# A nanobody against a DUF2147 domain-containing protein

Target, from Hyphomicrobiales: MHRLAIFAVIAAFIMQATPSWAAGRDPWVGEYGINCPKAQCRIEITHTRGKNYHLRFVAADRMNAAKVLCKADIPMVRGRLEFTPSEQYDDGLSGSYKSDPLVWAIRTVVDGSIQFFVNNTKCGRFNMMGEYAPIGD

Starting nanobody: QVKLQESGGGLVQPGGSLRLSCASSVPISDLAITGWYRQAPGKQRELVAGILYSGITNYADSVKGRFTISRDDAKNTVFLQMNSLTTEDTAVYYCNAVRLKRRKLDKYWGQGTQVTVSS

Computed backbone of the complex, before any changes:
Amino acid sequence: MHRLAIFAVIAAFIMQATPSWAAGRDPWVGEYGINCPKAQCRIEITHTRGKNYHLRFVAADRMNAAKVLCKADIPMVRGRLEFTPSEQYDDGLSGSYKSDPLVWAIRTVVDGSIQFFVNNTKCGRFNMMGEYAPIGD
Amino acid sequence: QVKLQESGGGLVQPGGSLRLSCASSVPISDLAITGWYRQAPGKQRELVAGILYSGITNYADSVKGRFTISRDDAKNTVFLQMNSLTTEDTAVYYCNAVRLKRRKLDKYWGQGTQVTVSS
Repeated sequence: MHRLAIFAVIAAFIMQATPSWAAGRDPWVGEYGINCPKAQCRIEITHTRGKNYHLRFVAADRMNAAKVLCKADIPMVRGRLEFTPSEQYDDGLSGSYKSDPLVWAIRTVVDGSIQFFVNNTKCGRFNMMGEYAPIGD
Repeated sequence: QVKLQESGGGLVQPGGSLRLSCASSVPISDLAITGWYRQAPGKQRELVAGILYSGITNYADSVKGRFTISRDDAKNTVFLQMNSLTTEDTAVYYCNAVRLKRRKLDKYWGQGTQVTVSS
């Protein structure tokens, strides 16, 4: 009985003091922002399981982030991207969305920015393609 | 810079078949995505089929099982085999290509080929 209660308290302390090296384990997971006309736009990348990720694009009102103007939810798979024999990347995300057979993301190691590629599909009036910068935690 | 030329359109009876071709002025091994879109009168242009350099394909629900996209790198040509055609397939069909080079994405369109399915 007492050992289970001690475990619960220890777990709370462990969660509070998680080392920074454990927190940096997945460089893809996070929020990323881009300037977009008359709105605030971002992508949110989460890990689901194994190589499976989820990318959510959100365009929100410039003055009210709770007022969502458009969102798109895109399941993504992490792995090597082979676009052509001369354009290959060792680590990226890929998926499909509506009229686009290939949607992809490439991460820039230096600054953690995300280059997000969408061929023809918009979210409402918003072009989702672009370079997104990390938003703080 | 990339020129796309469609051919193989025409008039066909319902239940018939057609094969569309899209010739590229550059090696199609340089094109990350190639595909076919169509536009019927008074409608928006819509995806029919796409093929990645890797060979992965994607189809609109309305054509799955009837249409097949393929590519022949030696001929610099992408094909759309259209079987079991219906009047709903009547449209102008456009070839589309996406070139990705040094992280820059460029898109190209052909001028279109008419497909008419009528009895």

The site spans target strands bearing the aromatic residues F83, Y89, W104 and F117, and loops including S99 to L102, N119 and N120. Numbering is sequential along each chain, not an antibody scheme. All structures and outcomes here are computed rather than measured.

Each step mutates the template, the best nanobody so far, which carries forward unless replaced.

## CDR2 and CDR3 against the aromatic strands

Step 1. Is L to R at position 100 expected to enhance or reduce affinity?

Prediction: Reduce it greatly. The CDR3 leucine rests on target F83 and W104, while the variant has no reliable pose. A charged group probably suits this aromatic surface poorly.

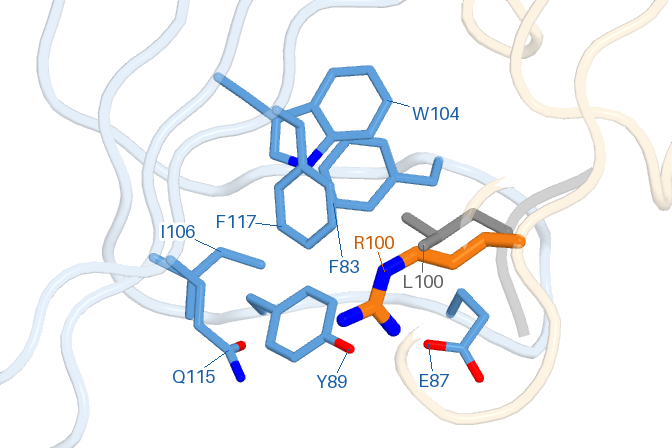
L to R at position 100, overlaid on the template's pose near target F83 and W104, with the old side chain gray, the new orange and target residues blue. Throughout, dashed lines are the polar contacts of just the one model drawn; a bond that most other predictions lack is treated as absent in the text.

Step 2. With Y to L at position 53 and R to Q at 102, does predicted binding match, exceed or fall short of the template's?

Prediction: It falls short. The CDR2 tyrosine covers target F83, T84 and P85, and the arginine's backbone hydrogen-bonds to target E87. The variant's placement is uncertain, and neither mutation can be singled out.

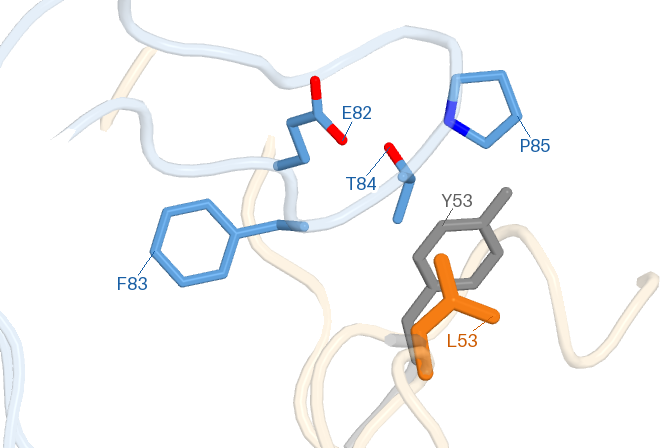
Y to L at position 53, beside target F83, T84 and P85.

Step 3. Which is modelled to bind more tightly, the template or a variant with L to S at position 100 and L to I at 105?

Prediction: The template. Both leucines touch target W104, with binder L100 also on F83 and L105 on F117. No dependable pose emerges, perhaps because hydrophobic cover is lost.

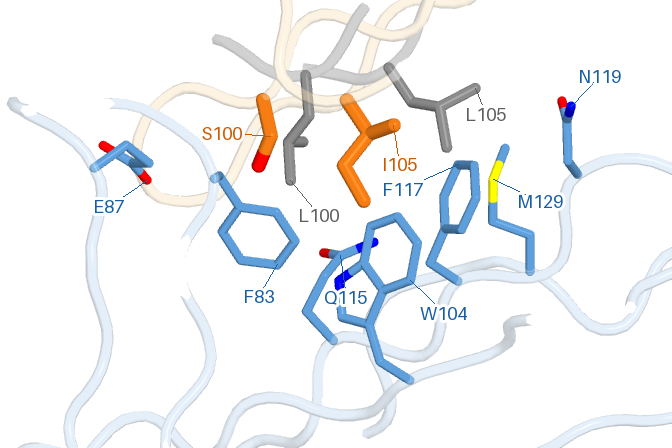
L to S at position 100 and L to I at 105, near target F83, W104 and F117.

Step 4. Would L to I at position 52 with K to F at 107 be a predicted upgrade?

Prediction: No, a downgrade. The leucine touches target L102, and the lysine hydrogen-bonds to target N119 and N120. Phenylalanine's side chain cannot make those bonds, but without a trustworthy pose the cause stays open.

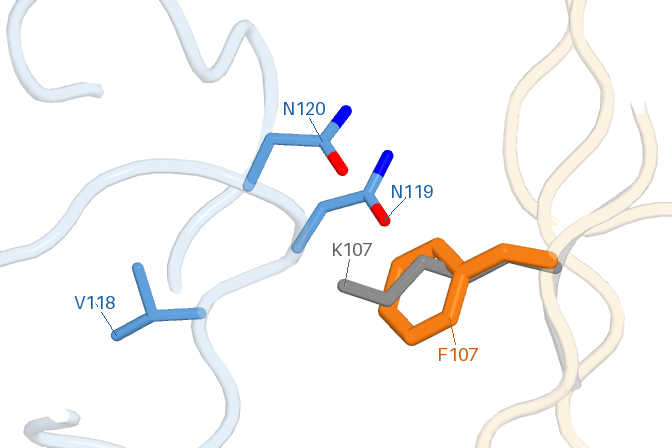
K to F at position 107, overlaid on the template's pose near target N119 and N120.

Step 5. Up, down or flat: where does Y to S at position 53 send predicted binding?

Prediction: Down. The variant cannot be placed reliably. Serine is probably too small to replace a ring lying across target F83, T84 and P85.

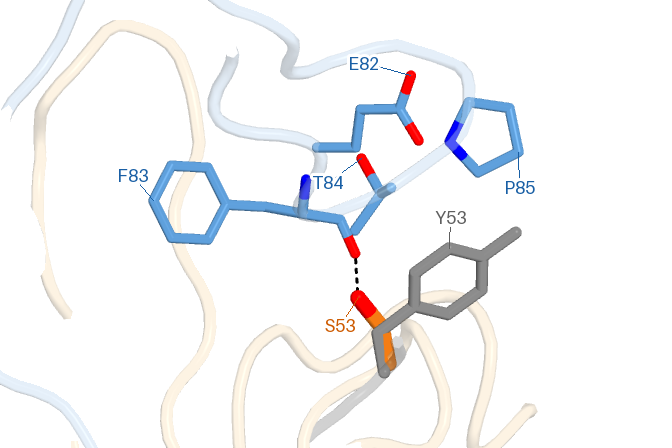
Y to S at position 53, beside target E82 to P85.

Step 6. After Y to K at position 53, how well is the nanobody expected to bind?

Prediction: Probably far less well, again with no settled pose. Lysine has length but no flat face, suggesting that the same target patch favors a ring.

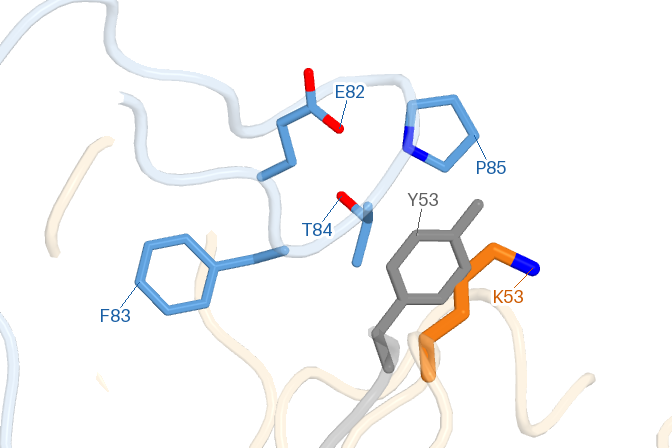
Y to K at position 53, beside target E82 to P85.

## The target loops and the W104 and F117 surface

Step 7. Are L to S at position 31, I to M at 33 and K to R at 107 together expected to enhance or reduce affinity?

Prediction: Neither. In CDR1, position 31 only grazes the target either way, while methionine adds target P101 to isoleucine's contact with L102. Arginine still touches target N119 but lacks lysine's hydrogen bonds, and binder Y37 loses its own. Gains and losses may cancel.

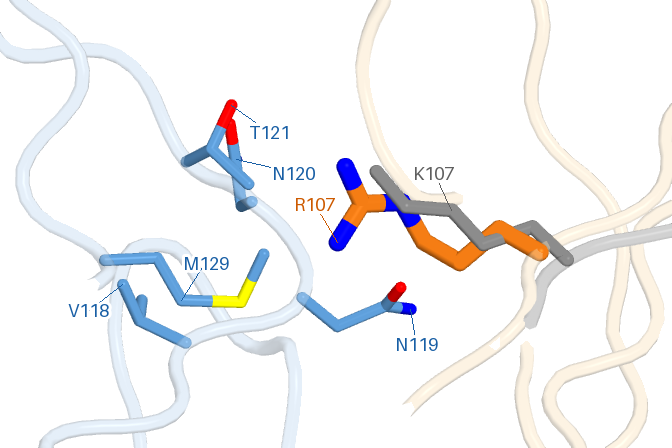
K to R at position 107, near target V118, N119 and N120.

Step 8. With I to L at position 28, L to V at 100 and L to F at 105, does predicted binding match, exceed or fall short of the template's?

Prediction: It exceeds it, and this variant becomes the template. Phenylalanine keeps target W104 and F117 and adds F83 and I106. Valine stays on target F83 but trades W104 for E87, while position 28 makes no lasting contact. Binder N96 gains a hydrogen bond to target N119, and binder R103 lets go of Q115. The broader aromatic packing is a plausible cause, though no mutation is tested alone.

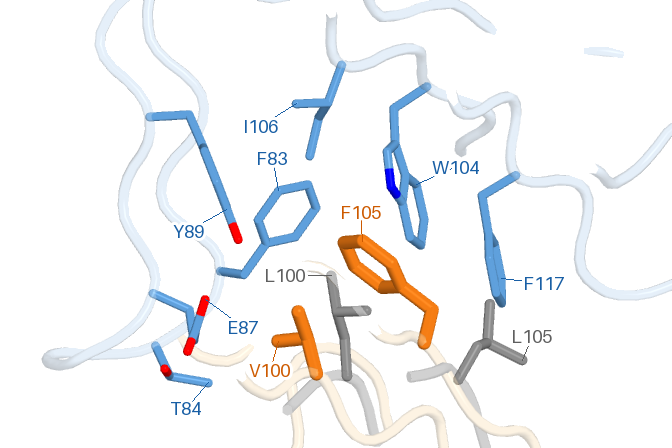
L to F at position 105 and L to V at 100, among target F83, W104, I106 and F117.

Step 9. Which is modelled to bind more tightly, the template or a variant with Y to L at position 53 and F to Y at 105?

Prediction: The template. Of the target residues beneath position 53, leucine keeps only T84. The new tyrosine leaves target F83, W104 and I106, lying against Q115, F117 and M129 and hydrogen-bonding to the F116 backbone. Either loss of packing could be responsible.

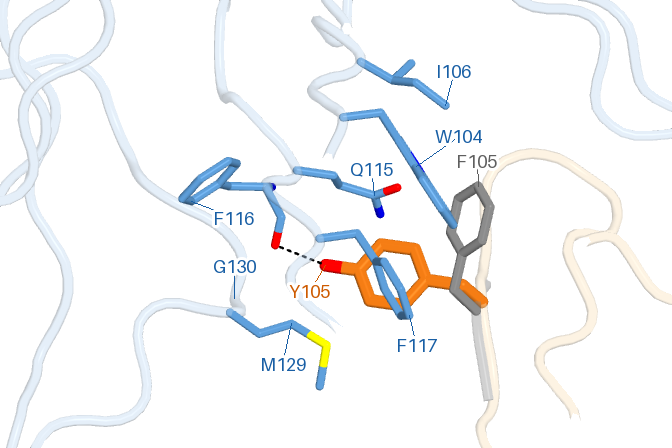
F to Y at position 105, near target W104, F116, F117 and M129.

## CDR3 along target E87 and Y89

Step 10. Would V to K at position 100, R to V at 103 and F to M at 105 be a predicted upgrade?

Prediction: No, a large downgrade, with no credible pose. In the template, valine touches target F83 and E87, arginine engages Y89 and the target R107 backbone, and phenylalanine covers the aromatic patch. Adding charge there while removing a ring may be costly.

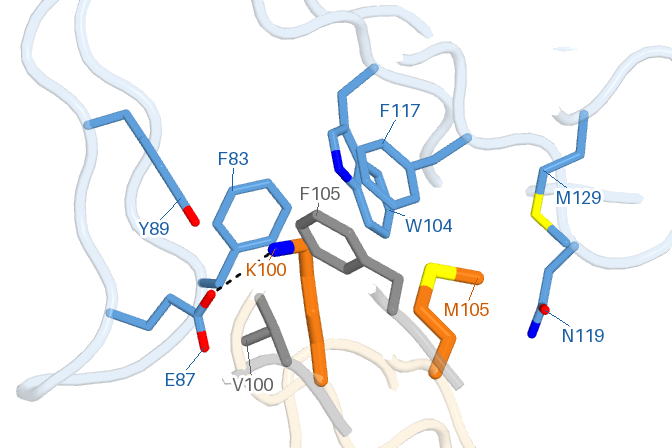
F to M at position 105 and V to K at 100, near target F83, W104 and F117.

Step 11. Up, down or flat: where does V to R at position 100 send predicted binding?

Prediction: Down. Arginine forms a salt bridge with target E87 and hydrogen bonds to Y89 and Q115, but gives up valine's contact with F83. These polar gains apparently do not repay the lost hydrophobic packing.

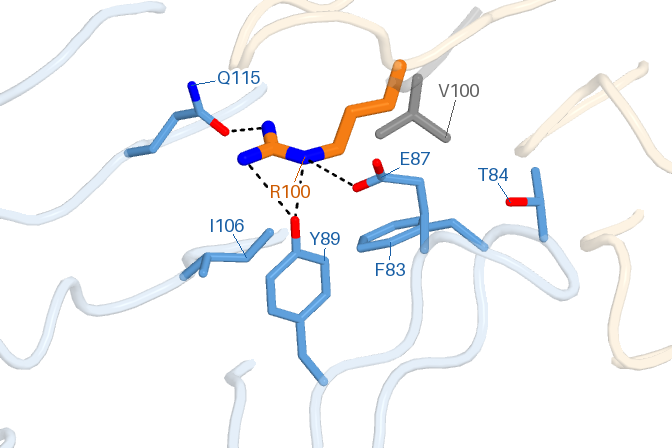
V to R at position 100, near target F83, E87, Y89 and Q115.

Step 12. After R to G at position 103, how well is the nanobody expected to bind?

Prediction: Probably far better, making this the template. Glycine keeps the backbone hydrogen bond to target Y89, shedding arginine's packing there and its bond to the target R107 backbone. Binder I33 gains target F117. The contacts explain little, though removing a positive charge near target R107 may help.

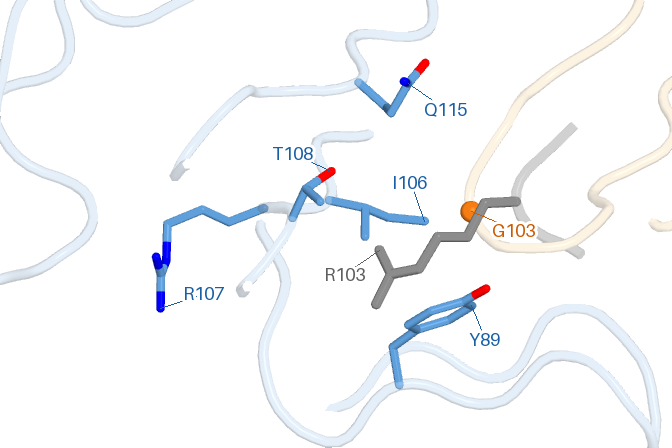
R to G at position 103, near target Y89, I106 and R107.

## CDR1 and CDR3 across the site

Step 13. Are A to S at position 32 and T to M at 34 expected to enhance or reduce affinity?

Prediction: Reduce it greatly. Serine touches target F83 as alanine does, and position 34 stays out of steady contact. Elsewhere, binder I33 loses target F117, and binder L52 loses L102. The damage may be indirect, through a shift in CDR1.

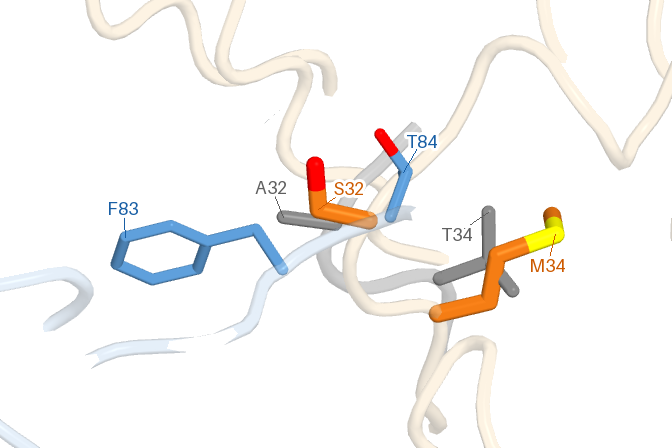
A to S at position 32 and T to M at 34, with target F83 and T84.

Step 14. With V to T at position 98, G to T at 103 and F to I at 105, does predicted binding match, exceed or fall short of the template's?

Prediction: It falls far short. Position 98 leaves target F117, while position 103 keeps its backbone bond and adds Q115. Isoleucine holds only target W104 and F117, and binder R45 and N96 lose hydrogen bonds to target N120 and N119. Thinner hydrophobic packing is a likely contributor.

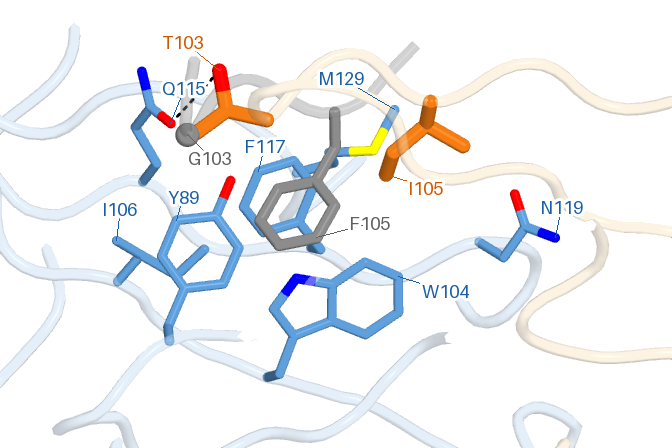
F to I at position 105 and G to T at 103, near target Y89, W104 and F117.

Step 15. Which is modelled to bind more tightly, the template or a variant with I to S at position 33 and N to S at 58?

Prediction: The variant, which becomes the template. Position 33 moves from target W104 and F117 to L102, and position 58 now only brushes P101. Framework residues Y37 and W109 gain contact with target D100 and N120. Smaller side chains may let the framework settle closer.

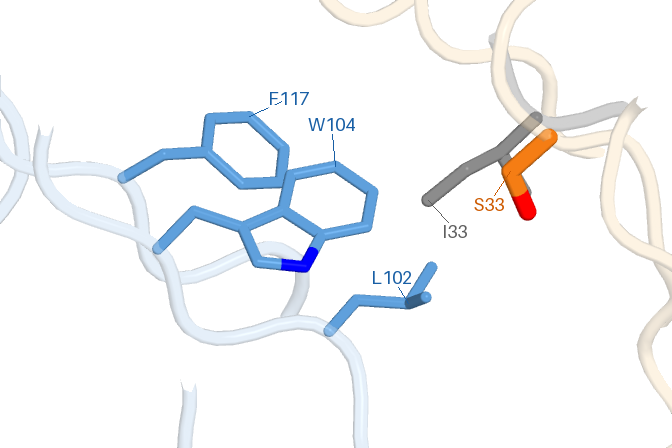
I to S at position 33, near target L102, W104 and F117.

Step 16. Would L to F at position 31, S to N at 33 and K to G at 104 be a predicted upgrade?

Prediction: No, a large downgrade. In the template, leucine skims target F83 and T84, serine touches L102, and lysine forms a salt bridge with E131. Glycine cannot keep that bridge, but the variant's pose is unresolved and CDR1 crowding could also matter.

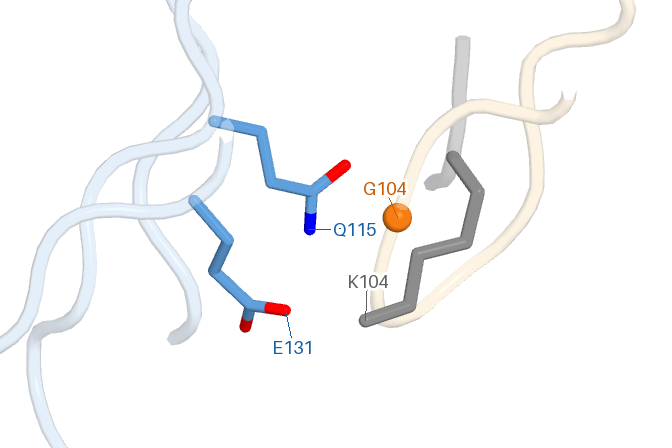
K to G at position 104, near target Q115 and E131.

Step 17. Up, down or flat: where does G to E at position 103 send predicted binding?

Prediction: Flat, so the template stays. Glutamate keeps the backbone bond to target Y89 and adds packing on Y89, I106 and T108, while binder V100 loses target E87. This position evidently has room for a side chain.

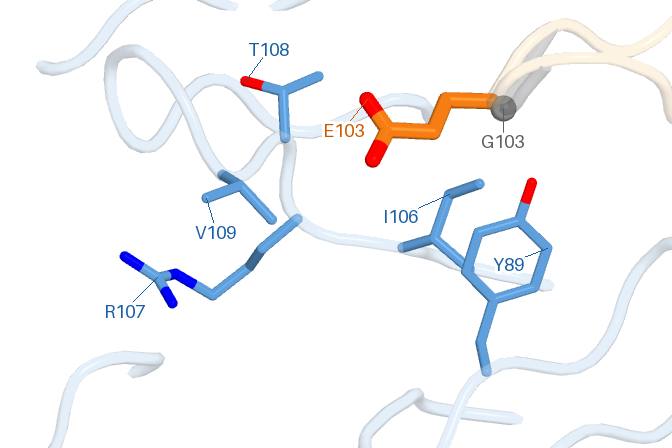
G to E at position 103, near target Y89, I106 and T108.

## What this target wants

The best design, from step 15, carries the mutations of steps 8, 12 and 15. It has a confidently modelled interface and is predicted to bind far better than the starting nanobody.

Its sequence: QVKLQESGGGLVQPGGSLRLSCASSVPLSDLASTGWYRQAPGKQRELVAGILYSGITSYADSVKGRFTISRDDAKNTVFLQMNSLTTEDTAVYYCNAVRVKRGKFDKYWGQGTQVTVSS

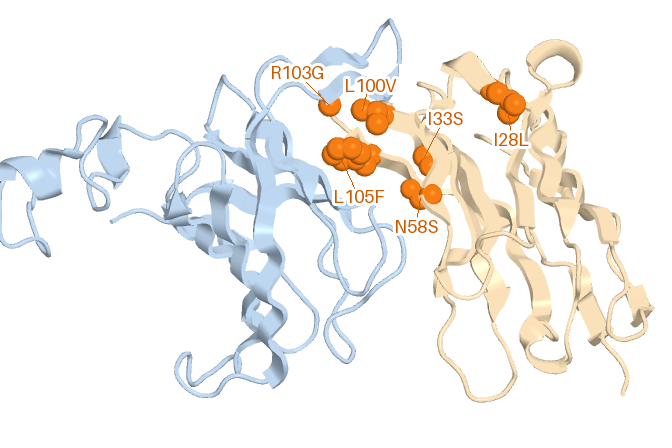
The final complex, with the target pale blue, the binder pale orange and side chains that differ from the start as orange spheres.

The predictions favor hydrophobic cover of target F83, W104 and F117, supplied by the binder's F105, V100, V98 and A32, with Y53 lying across target F83 to P85. They favor glycine or glutamate over arginine at binder position 103, whose backbone bonds to target Y89. Serines at 33 and 58 are favored as a pair.

Around this core, the favored design keeps binder K104 paired with target E131, and binder Y37, R45, N96 and K107 hydrogen-bonded to the target's N119 and N120 loop, although their separate contributions are untested.

The predictions argue against arginine at binder position 100, even when it forms a salt bridge, and against replacing the ring at 53. More tentatively, since these changes come in combinations, they disfavor replacing F105 or altering A32 and T34 together.